# Designing a minibinder for a Streptomyces NB-ARC domain

A phenylalanine on a helix, lying beside the edge of a β-sheet, marked this site on an NB-ARC domain-containing protein from Streptomyces. An arginine-rich stretch lay at one end of the site. The starting design, an 85-residue minibinder, paired its third strand with the sheet edge and laid its first helix alongside. All structures and binding effects described here were predicted by computation and are not experimental results.

Target sequence: MEQVVAAVCGRAGARLPLGRFLGRRSGSATVAITTGMHGAGGFGKTTLAHMVCAHRRVRREFRGRVYVVTIGRNIRGRAAIAAKVAETTRFITGDTLESGDDPGRAGDHLGRLLARRPRTFLVIDDVWEPEQLEPFLRGAPEQCVRLVTTRKPAVLPPDARRVVVDRMSFAQAHAVLTRRLDPGLPASLAAALVKATGRWALLLRLVNQLIVVQTATGVPQAVAAQSILERLRALGPASADPDTPLDLDDPA

Starting binder sequence: MEIEQIGSNDNRRRVRIRIRSRSDIERLLRVLEILKESGLDFTLLIRFFDDDDDDDRAEFIIEGDAEIIELIINLFLLFADDDDD

Folding the sequences together gives this model.
Amino acid sequence: MEQVVAAVCGRAGARLPLGRFLGRRSGSATVAITTGMHGAGGFGKTTLAHMVCAHRRVRREFRGRVYVVTIGRNIRGRAAIAAKVAETTRFITGDTLESGDDPGRAGDHLGRLLARRPRTFLVIDDVWEPEQLEPFLRGAPEQCVRLVTTRKPAVLPPDARRVVVDRMSFAQAHAVLTRRLDPGLPASLAAALVKATGRWALLLRLVNQLIVVQTATGVPQAVAAQSILERLRALGPASADPDTPLDLDDPA
Amino acid sequence: MEIEQIGSNDNRRRVRIRIRSRSDIERLLRVLEILKESGLDFTLLIRFFDDDDDDDRAEFIIEGDAEIIELIINLFLLFADDDDD
């Protein structure tokens, strides 16, 4: 998450910086969250994108101009793609111009309108085909930062800055969770936390840091970990368990 | 949470849902993700607001078959912690 937040917000400050990020020079304002070679398809990318959208730094940087459009596998063909772009344009800007069945024209119109507005963060979620994505990337390279989620990295333009998300093994997740902790953390509690975080590296690091901070104030390590587990579950299953039961007895 | 129907055509419904609670946003996003992965067909647009600008924290536009939209609304009402009044 912090890597993605930094990538997205780093362009907001403008013209800076840093030799290791030359992406501003290429005019690319596209960041992509994608699955690695060994990652399970689709898990966690949309959740991470939503967490980025909800992140305080992102909301402040874009002044609440943070939008998600979900594409999906079934948006196929020029008319459907053009309609999705037009729907997105209406949602962001209120503009009702009819663009017909031409995704390129619809995308050019969206980009032109975005270029005249304060900076916008646009998430294009669950992309399956290059043709679904390309119209959303047109124009406004300074005024629109685009975050793309896809399980198919081949749909991404070559200059997209990629953040690869792979699900950690249990052993890797346990090591992240227990870093700098005493070995006395009960294994069942550690396993429950690994499960509650969905083995996400960013969330595991946050949980680890929260435990470290609490134990520095004198709270016993198991008490801190249990409290955090209870808070994760009390805030709702969105952050705790991607397999939250709709009472599906079937294995996923 | 405020729910407004903003369109209806041939058994399809389009609704706007405004959410005032950040914790409800996380729960509701999870519900939607589960429904999409279960194969339900609906479209989704979301705006996330800044804390300082509006009473709302997010706005969802959801469109699909009337039965699917009704299911989504019922699940939102079930999982929303609606004590932000």

Each trial applied one or two swaps to the running best and was compared with it.

## The loop facing the target's arginines

In trial 1, Asp51→Pro was predicted to be advantageous. The binder's aspartate had formed a salt bridge with target Arg59, whereas proline rested against target Arg56, Arg59 and Arg60. Binder Asp50 also gained a salt bridge to target Arg63. Arginine has a long hydrocarbon stem beneath its charged tip, so the ring may have offered these stems a compact nonpolar surface while stiffening the loop. Pro51 was carried forward.

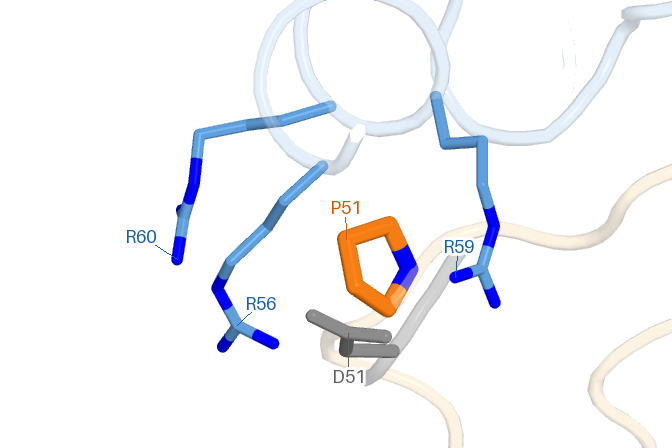
Asp51→Pro beside target Arg56, Arg59 and Arg60, with the old binder laid onto the new pose, the old side chain gray, the new one orange and target residues blue. These views use one predicted model apiece and draw its polar contacts as dashes; the text counts only contacts that most of the models share.

Trial 2, Pro51→Gln, gave a poorer predicted binder. Glutamine only grazed target Arg59, and the binder shifted, losing the Asp50 salt bridge and the contact of its Phe48 with Arg59. A flexible, neutral side chain apparently supplied neither aspartate's charge nor proline's fit. Pro51 stayed.

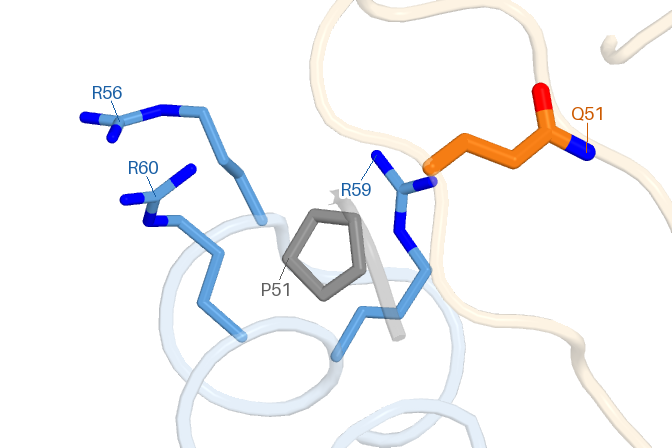
Pro51→Gln with target Arg56, Arg59 and Arg60.

## The paired strand and the end of the first helix

Ile46→Leu/Arg47→Ile, in trial 3, was predicted to be severely damaging. In the binder's third strand, Ile46 had touched target His50 and Val68 and shared backbone hydrogen bonding with Val68. Binder Arg47 had hydrogen-bonded to target Tyr67 and the Gly64 backbone while lying against Tyr67 and Phe91. The variant could not be placed reliably on the target. Isoleucine cannot make arginine's side-chain hydrogen bonds, but the loss could not be assigned to either swap, and both were dropped.

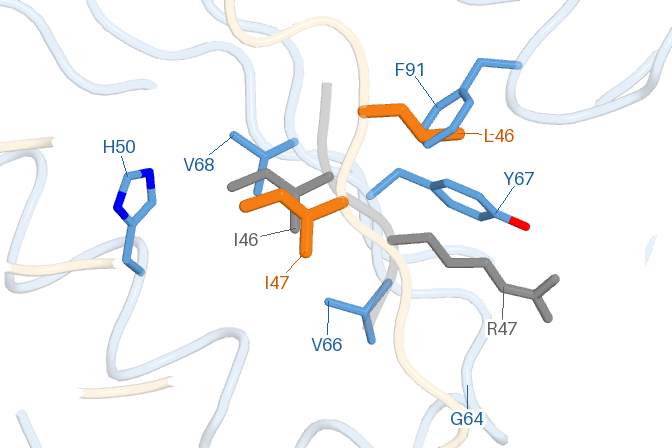
Ile46→Leu/Arg47→Ile laid onto the earlier design's pose, with target His50, Gly64, Tyr67, Val68 and Phe91.

For Glu37→Asp in trial 4, the prediction was that the swap would be tolerated, with essentially no change. Glutamate, on the binder's first helix, had formed a salt bridge with target Arg151. The shorter aspartate gave this up and merely brushed target Pro242 and Asp243, suggesting that the bridge contributed little. The running best kept Glu37.

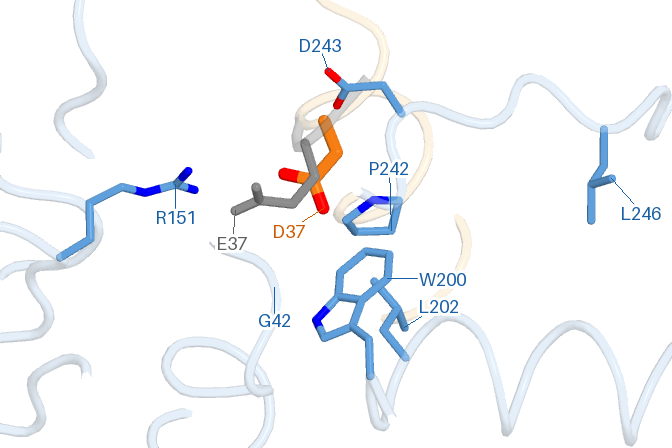
Glu37→Asp near target Arg151, Pro242 and Asp243.

Trial 5 introduced Arg47→Ser and produced a much poorer predicted binder. No dependable binding pose emerged. Serine is polar, but it was probably too short to reach the target's Gly64 backbone or cover Tyr67 and Phe91 as arginine had. It was discarded.

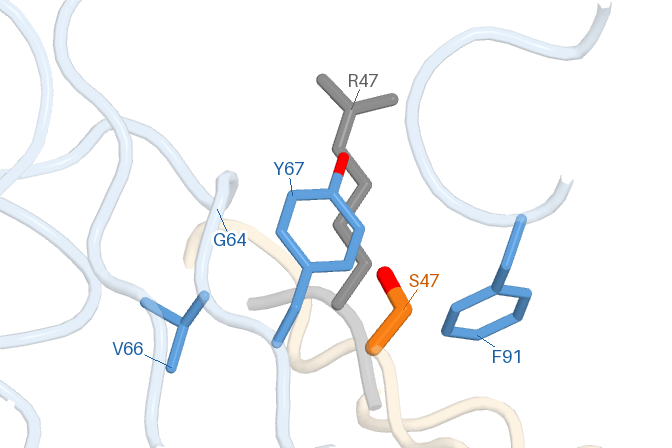
Arg47→Ser with target Gly64, Tyr67 and Phe91.

Arg47→Leu, in trial 6, was predicted to be highly damaging, and again the binder's placement was uncertain. Leucine could in principle lie against the target's aromatic rings, but its side chain cannot donate a hydrogen bond to Gly64. Together with serine, it suggested that the position needed both reach and a polar tip. Arg47 remained.

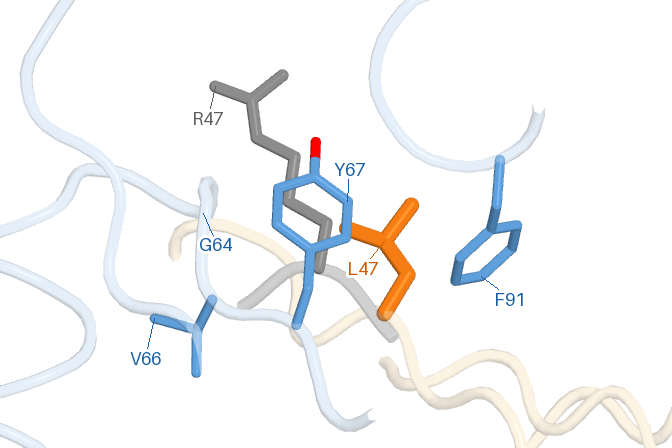
Arg47→Leu with target Gly64, Tyr67 and Phe91.

With Ile46→Asp, trial 7 yielded a far poorer predicted binder. Aspartate kept the backbone pairing and contact with target Val68, and it hydrogen-bonded to target His50. The pose shifted, bringing binder Glu26 against target Met51 and binder Arg30 against target Leu206. These additions did not rescue the design, plausibly because a charge beside valine is costly to strip of water and because aspartate favors strands less than isoleucine does. Ile46 was retained.

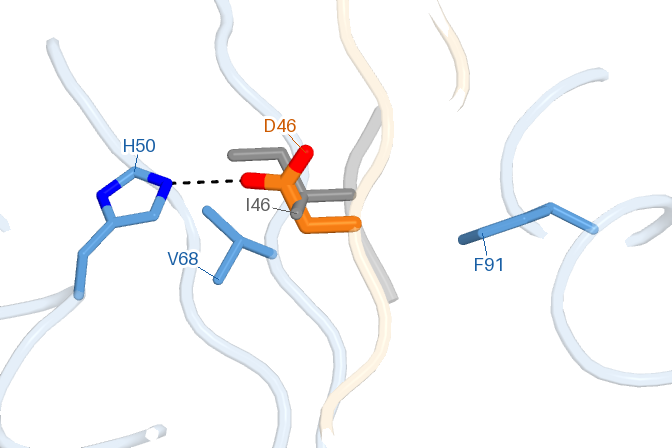
Ile46→Asp with target His50, Val68 and Phe91.

## Nonpolar surfaces beside the strand and helix

Leu45→Phe made a better predicted binder in trial 8. Leucine, on the binder's paired strand, had contacted target Val69, Glu87 and Phe91, and the larger ring kept these neighbors while reaching Thr88. As the pose adjusted, binder Glu63 moved away from the like charge of target Glu87. Binder Glu33 lost its hydrogen bond to target Thr47, and binder Arg47 lost touch with Phe91. Fuller coverage of the patch and less repulsion may have outweighed those losses. Phe45 joined the running best.

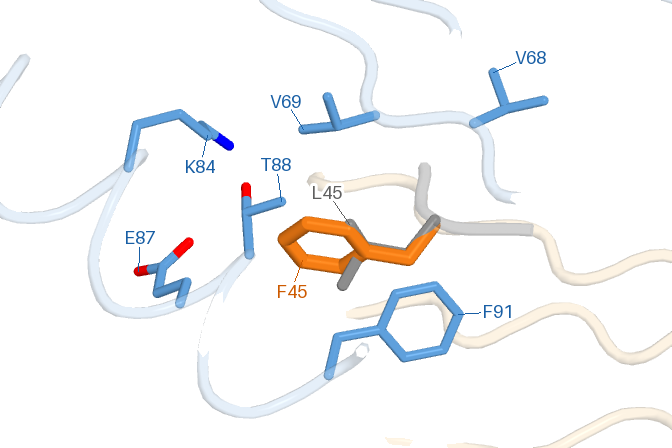
Leu45→Phe among target Val69, Glu87, Thr88 and Phe91.

In trial 9, Arg30→Leu was predicted to be advantageous. Arginine, on the binder's first helix, had made no lasting contact with the target, but leucine settled against target Trp200, Leu203 and Leu206. Binder Lys36 also gained salt bridges to target Asp125 and Asp126. The likely benefit was that a nonpolar side chain now covered a hydrophobic patch poorly suited to a charge. Leu30 was carried forward.

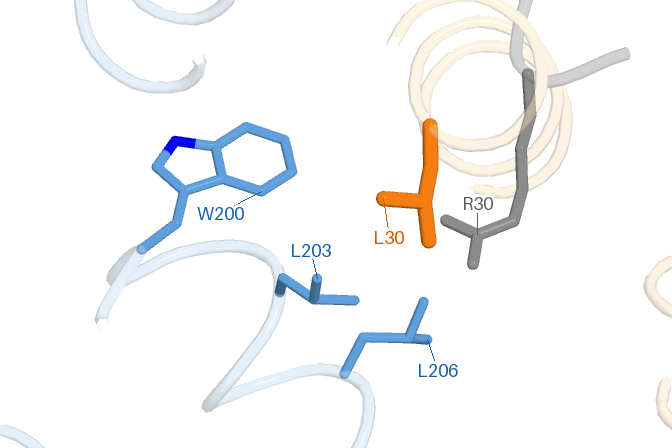
Arg30→Leu with target Trp200, Leu203 and Leu206.

Trial 10 made the swap Phe48→Arg, which was predicted to be very damaging. The binder's phenylalanine had nestled among target Cys53, Ala54, Arg59 and Val66, with its backbone paired to Val66. With arginine there, no trustworthy complex was obtained. A positive charge was probably ill suited to a mostly nonpolar pocket bordered by another arginine, and Phe48 was kept.

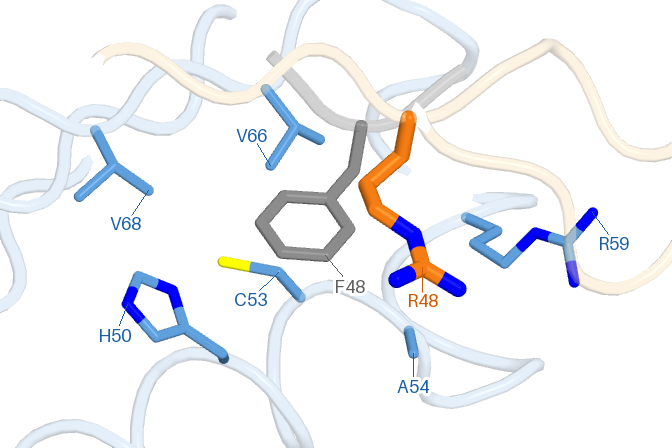
Phe48→Arg with target Cys53, Ala54, Arg59 and Val66.

A poorer predicted binder came from Glu33→Gln/Phe45→Ile in trial 11. At binder position 33, glutamine kept glutamate's contact with target Phe43 but lost Thr46. Isoleucine at position 45 still met target Val69, Glu87 and Phe91 but no longer reached Thr88. Binder Ile34 gained contact with Phe43, while binder Lys36 lost its bridge to target Asp125, binder Ile46 left target His50, and binder Glu63 again approached target Glu87. The result was consistent with a preference for the larger ring at position 45, although the swaps were not separated. Neither was adopted.

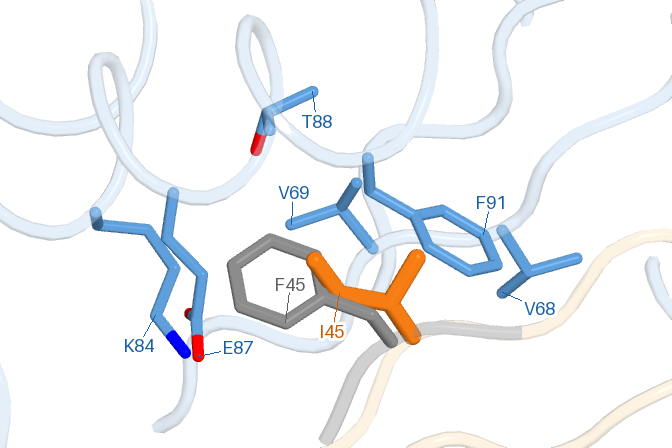
Phe45→Ile with target Val69, Glu87, Thr88 and Phe91.

## The second helix

Leu75→Ser, in trial 12, was predicted to be tolerated, leaving the design about level with the running best. Neither residue at this position on the binder's second helix held a steady contact with the target. Elsewhere, binder Leu30 touched target Arg205, binder Glu33 hydrogen-bonded to the target's Thr47 backbone, and binder Arg27 came near the like charge of target Arg180. These changes had no evident net effect, and Leu75 stayed.

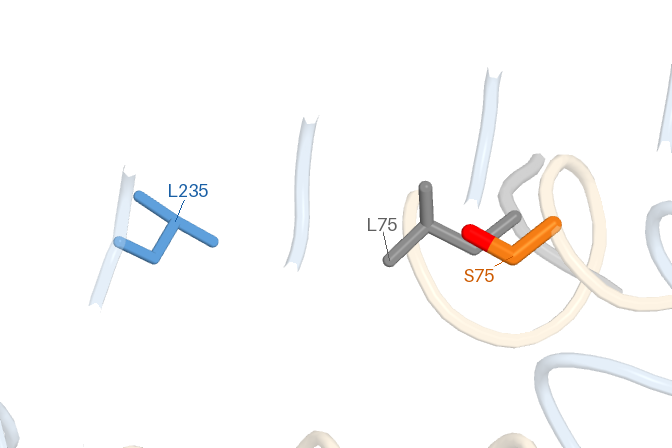
Leu75→Ser with target Leu235.

Trial 13, Leu75→Tyr, gave neither a better nor a poorer predicted binder. Tyrosine also found no consistent partner on the target. Similar results with small and large side chains suggested that the position lay outside the working interface. The running best was unchanged.

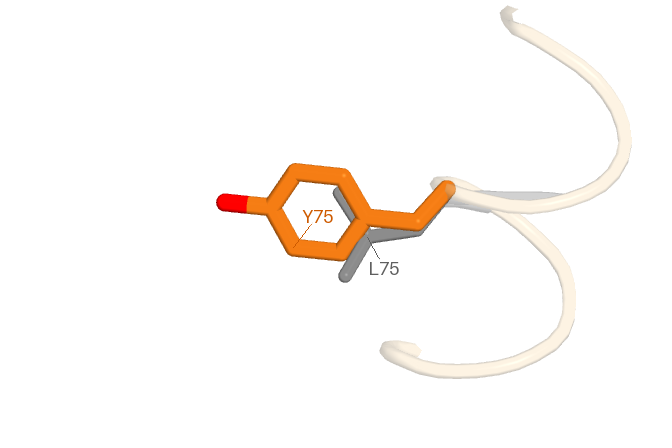
Leu75→Tyr with the old binder laid onto the new pose and no target residue close enough to be drawn.

## The loop and the residues around the paired strand

In trial 14, Asp52→Glu was predicted to be tolerated, with no clear gain. The binder's aspartate had formed salt bridges with target Arg56 and Arg60. Glutamate kept the first and simply lay against Arg60, which formed a bridge with binder Asp50 instead. The loop's acidic residues seemed able to trade partners among the flexible arginines. Asp52 was retained.

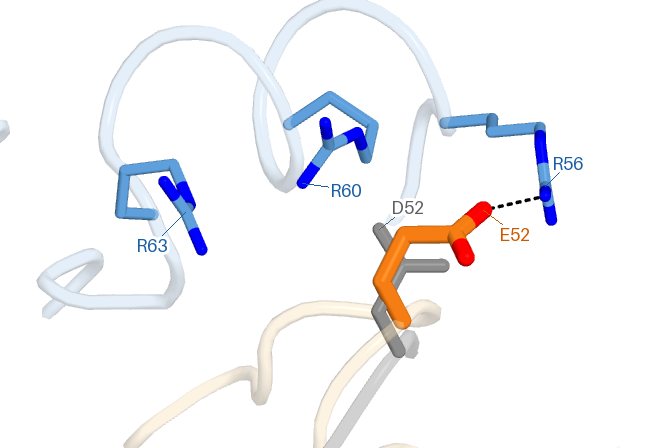
Asp52→Glu with target Arg56, Arg60 and Arg63.

Phe48→Met/Ile61→Met was predicted to be damaging in trial 15. Binder Met48 preserved the backbone pairing with target Val66 and the contacts with Cys53, Arg59 and Val66, but lost Ala54. Met61, on the binder's fourth strand, touched target Phe91 as isoleucine had, and binder Glu63 drew near target Glu87. Flexible methionines may have fitted less snugly than the residues they replaced, but their separate effects were unknown. Both swaps were dropped.

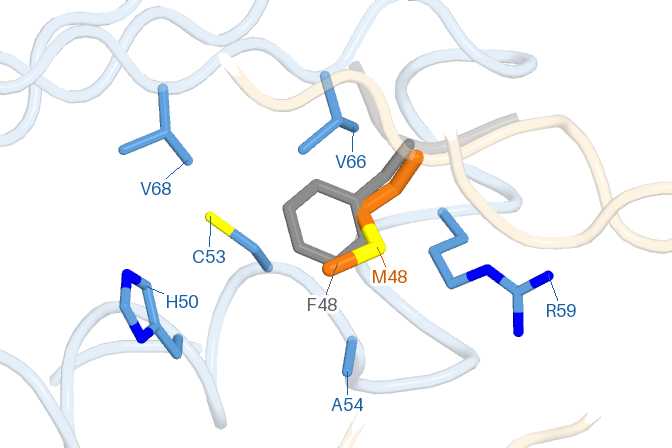
Phe48→Met with target Cys53, Ala54, Arg59 and Val66.

Trial 16, Leu29→Ser/Arg47→Gln, delivered a better predicted binder. Leucine on the binder's first helix had rested against target His50, whereas serine hydrogen-bonded to it and also touched target Thr47. Binder Gln47 kept arginine's hydrogen bond to the target's Gly64 backbone and its contact with Tyr67, and it regained Phe91. Binder Arg22 and Glu26 now met target Met51, and binder Ile25 met target Ala54.

The smaller serine may have let the helix sit closer. Glutamine offered the length and polar tip that serine, leucine and isoleucine had not combined at position 47, so a positive charge appeared unnecessary there. Neither swap could be credited alone, and both were kept.

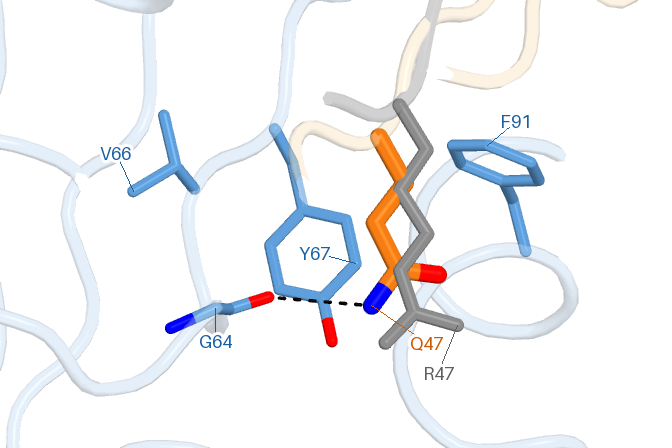
Arg47→Gln with target Gly64, Tyr67 and Phe91.

## The interface as a whole

The design from trial 16 was the best overall. It carried Leu29→Ser/Arg30→Leu/Leu45→Phe/Arg47→Gln/Asp51→Pro and was a far better predicted binder than the starting design, with a confidently modelled interface.

Final binder sequence: MEIEQIGSNDNRRRVRIRIRSRSDIERLSLVLEILKESGLDFTLFIQFFDPDDDDDRAEFIIEGDAEIIELIINLFLLFADDDDD

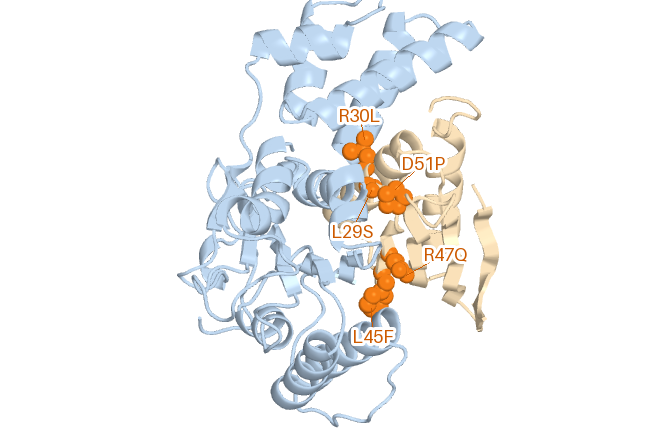
The whole final complex, with the target pale blue, the binder pale orange and side chains that differ from the start shown as orange spheres.

The predictions favored a binder strand paired with target Val66, Val68 and Thr70, with each side chain matched to its surroundings. They favored phenylalanine at binder position 45 against target Val69, Thr88 and Phe91, isoleucine at 46 against His50 and Val68, and phenylalanine at 48 near Cys53, Ala54 and Val66. Binder position 47 did best with a long hydrogen-bond donor, arginine or glutamine, that could reach the target's Gly64 backbone while lying along Tyr67.

Beyond the strand, the predictions favored leucine at binder position 30 against the target's Trp200 patch, and proline at 51 against the arginines, flanked by acidic residues. Serine at 29 suited target His50, though it was tested only together with Gln47. The swaps tried at binder positions 37, 52 and 75 made little difference. The predictions argued against aspartate at 46, arginine at 48, glutamine at 51, and a short or purely nonpolar side chain at 47.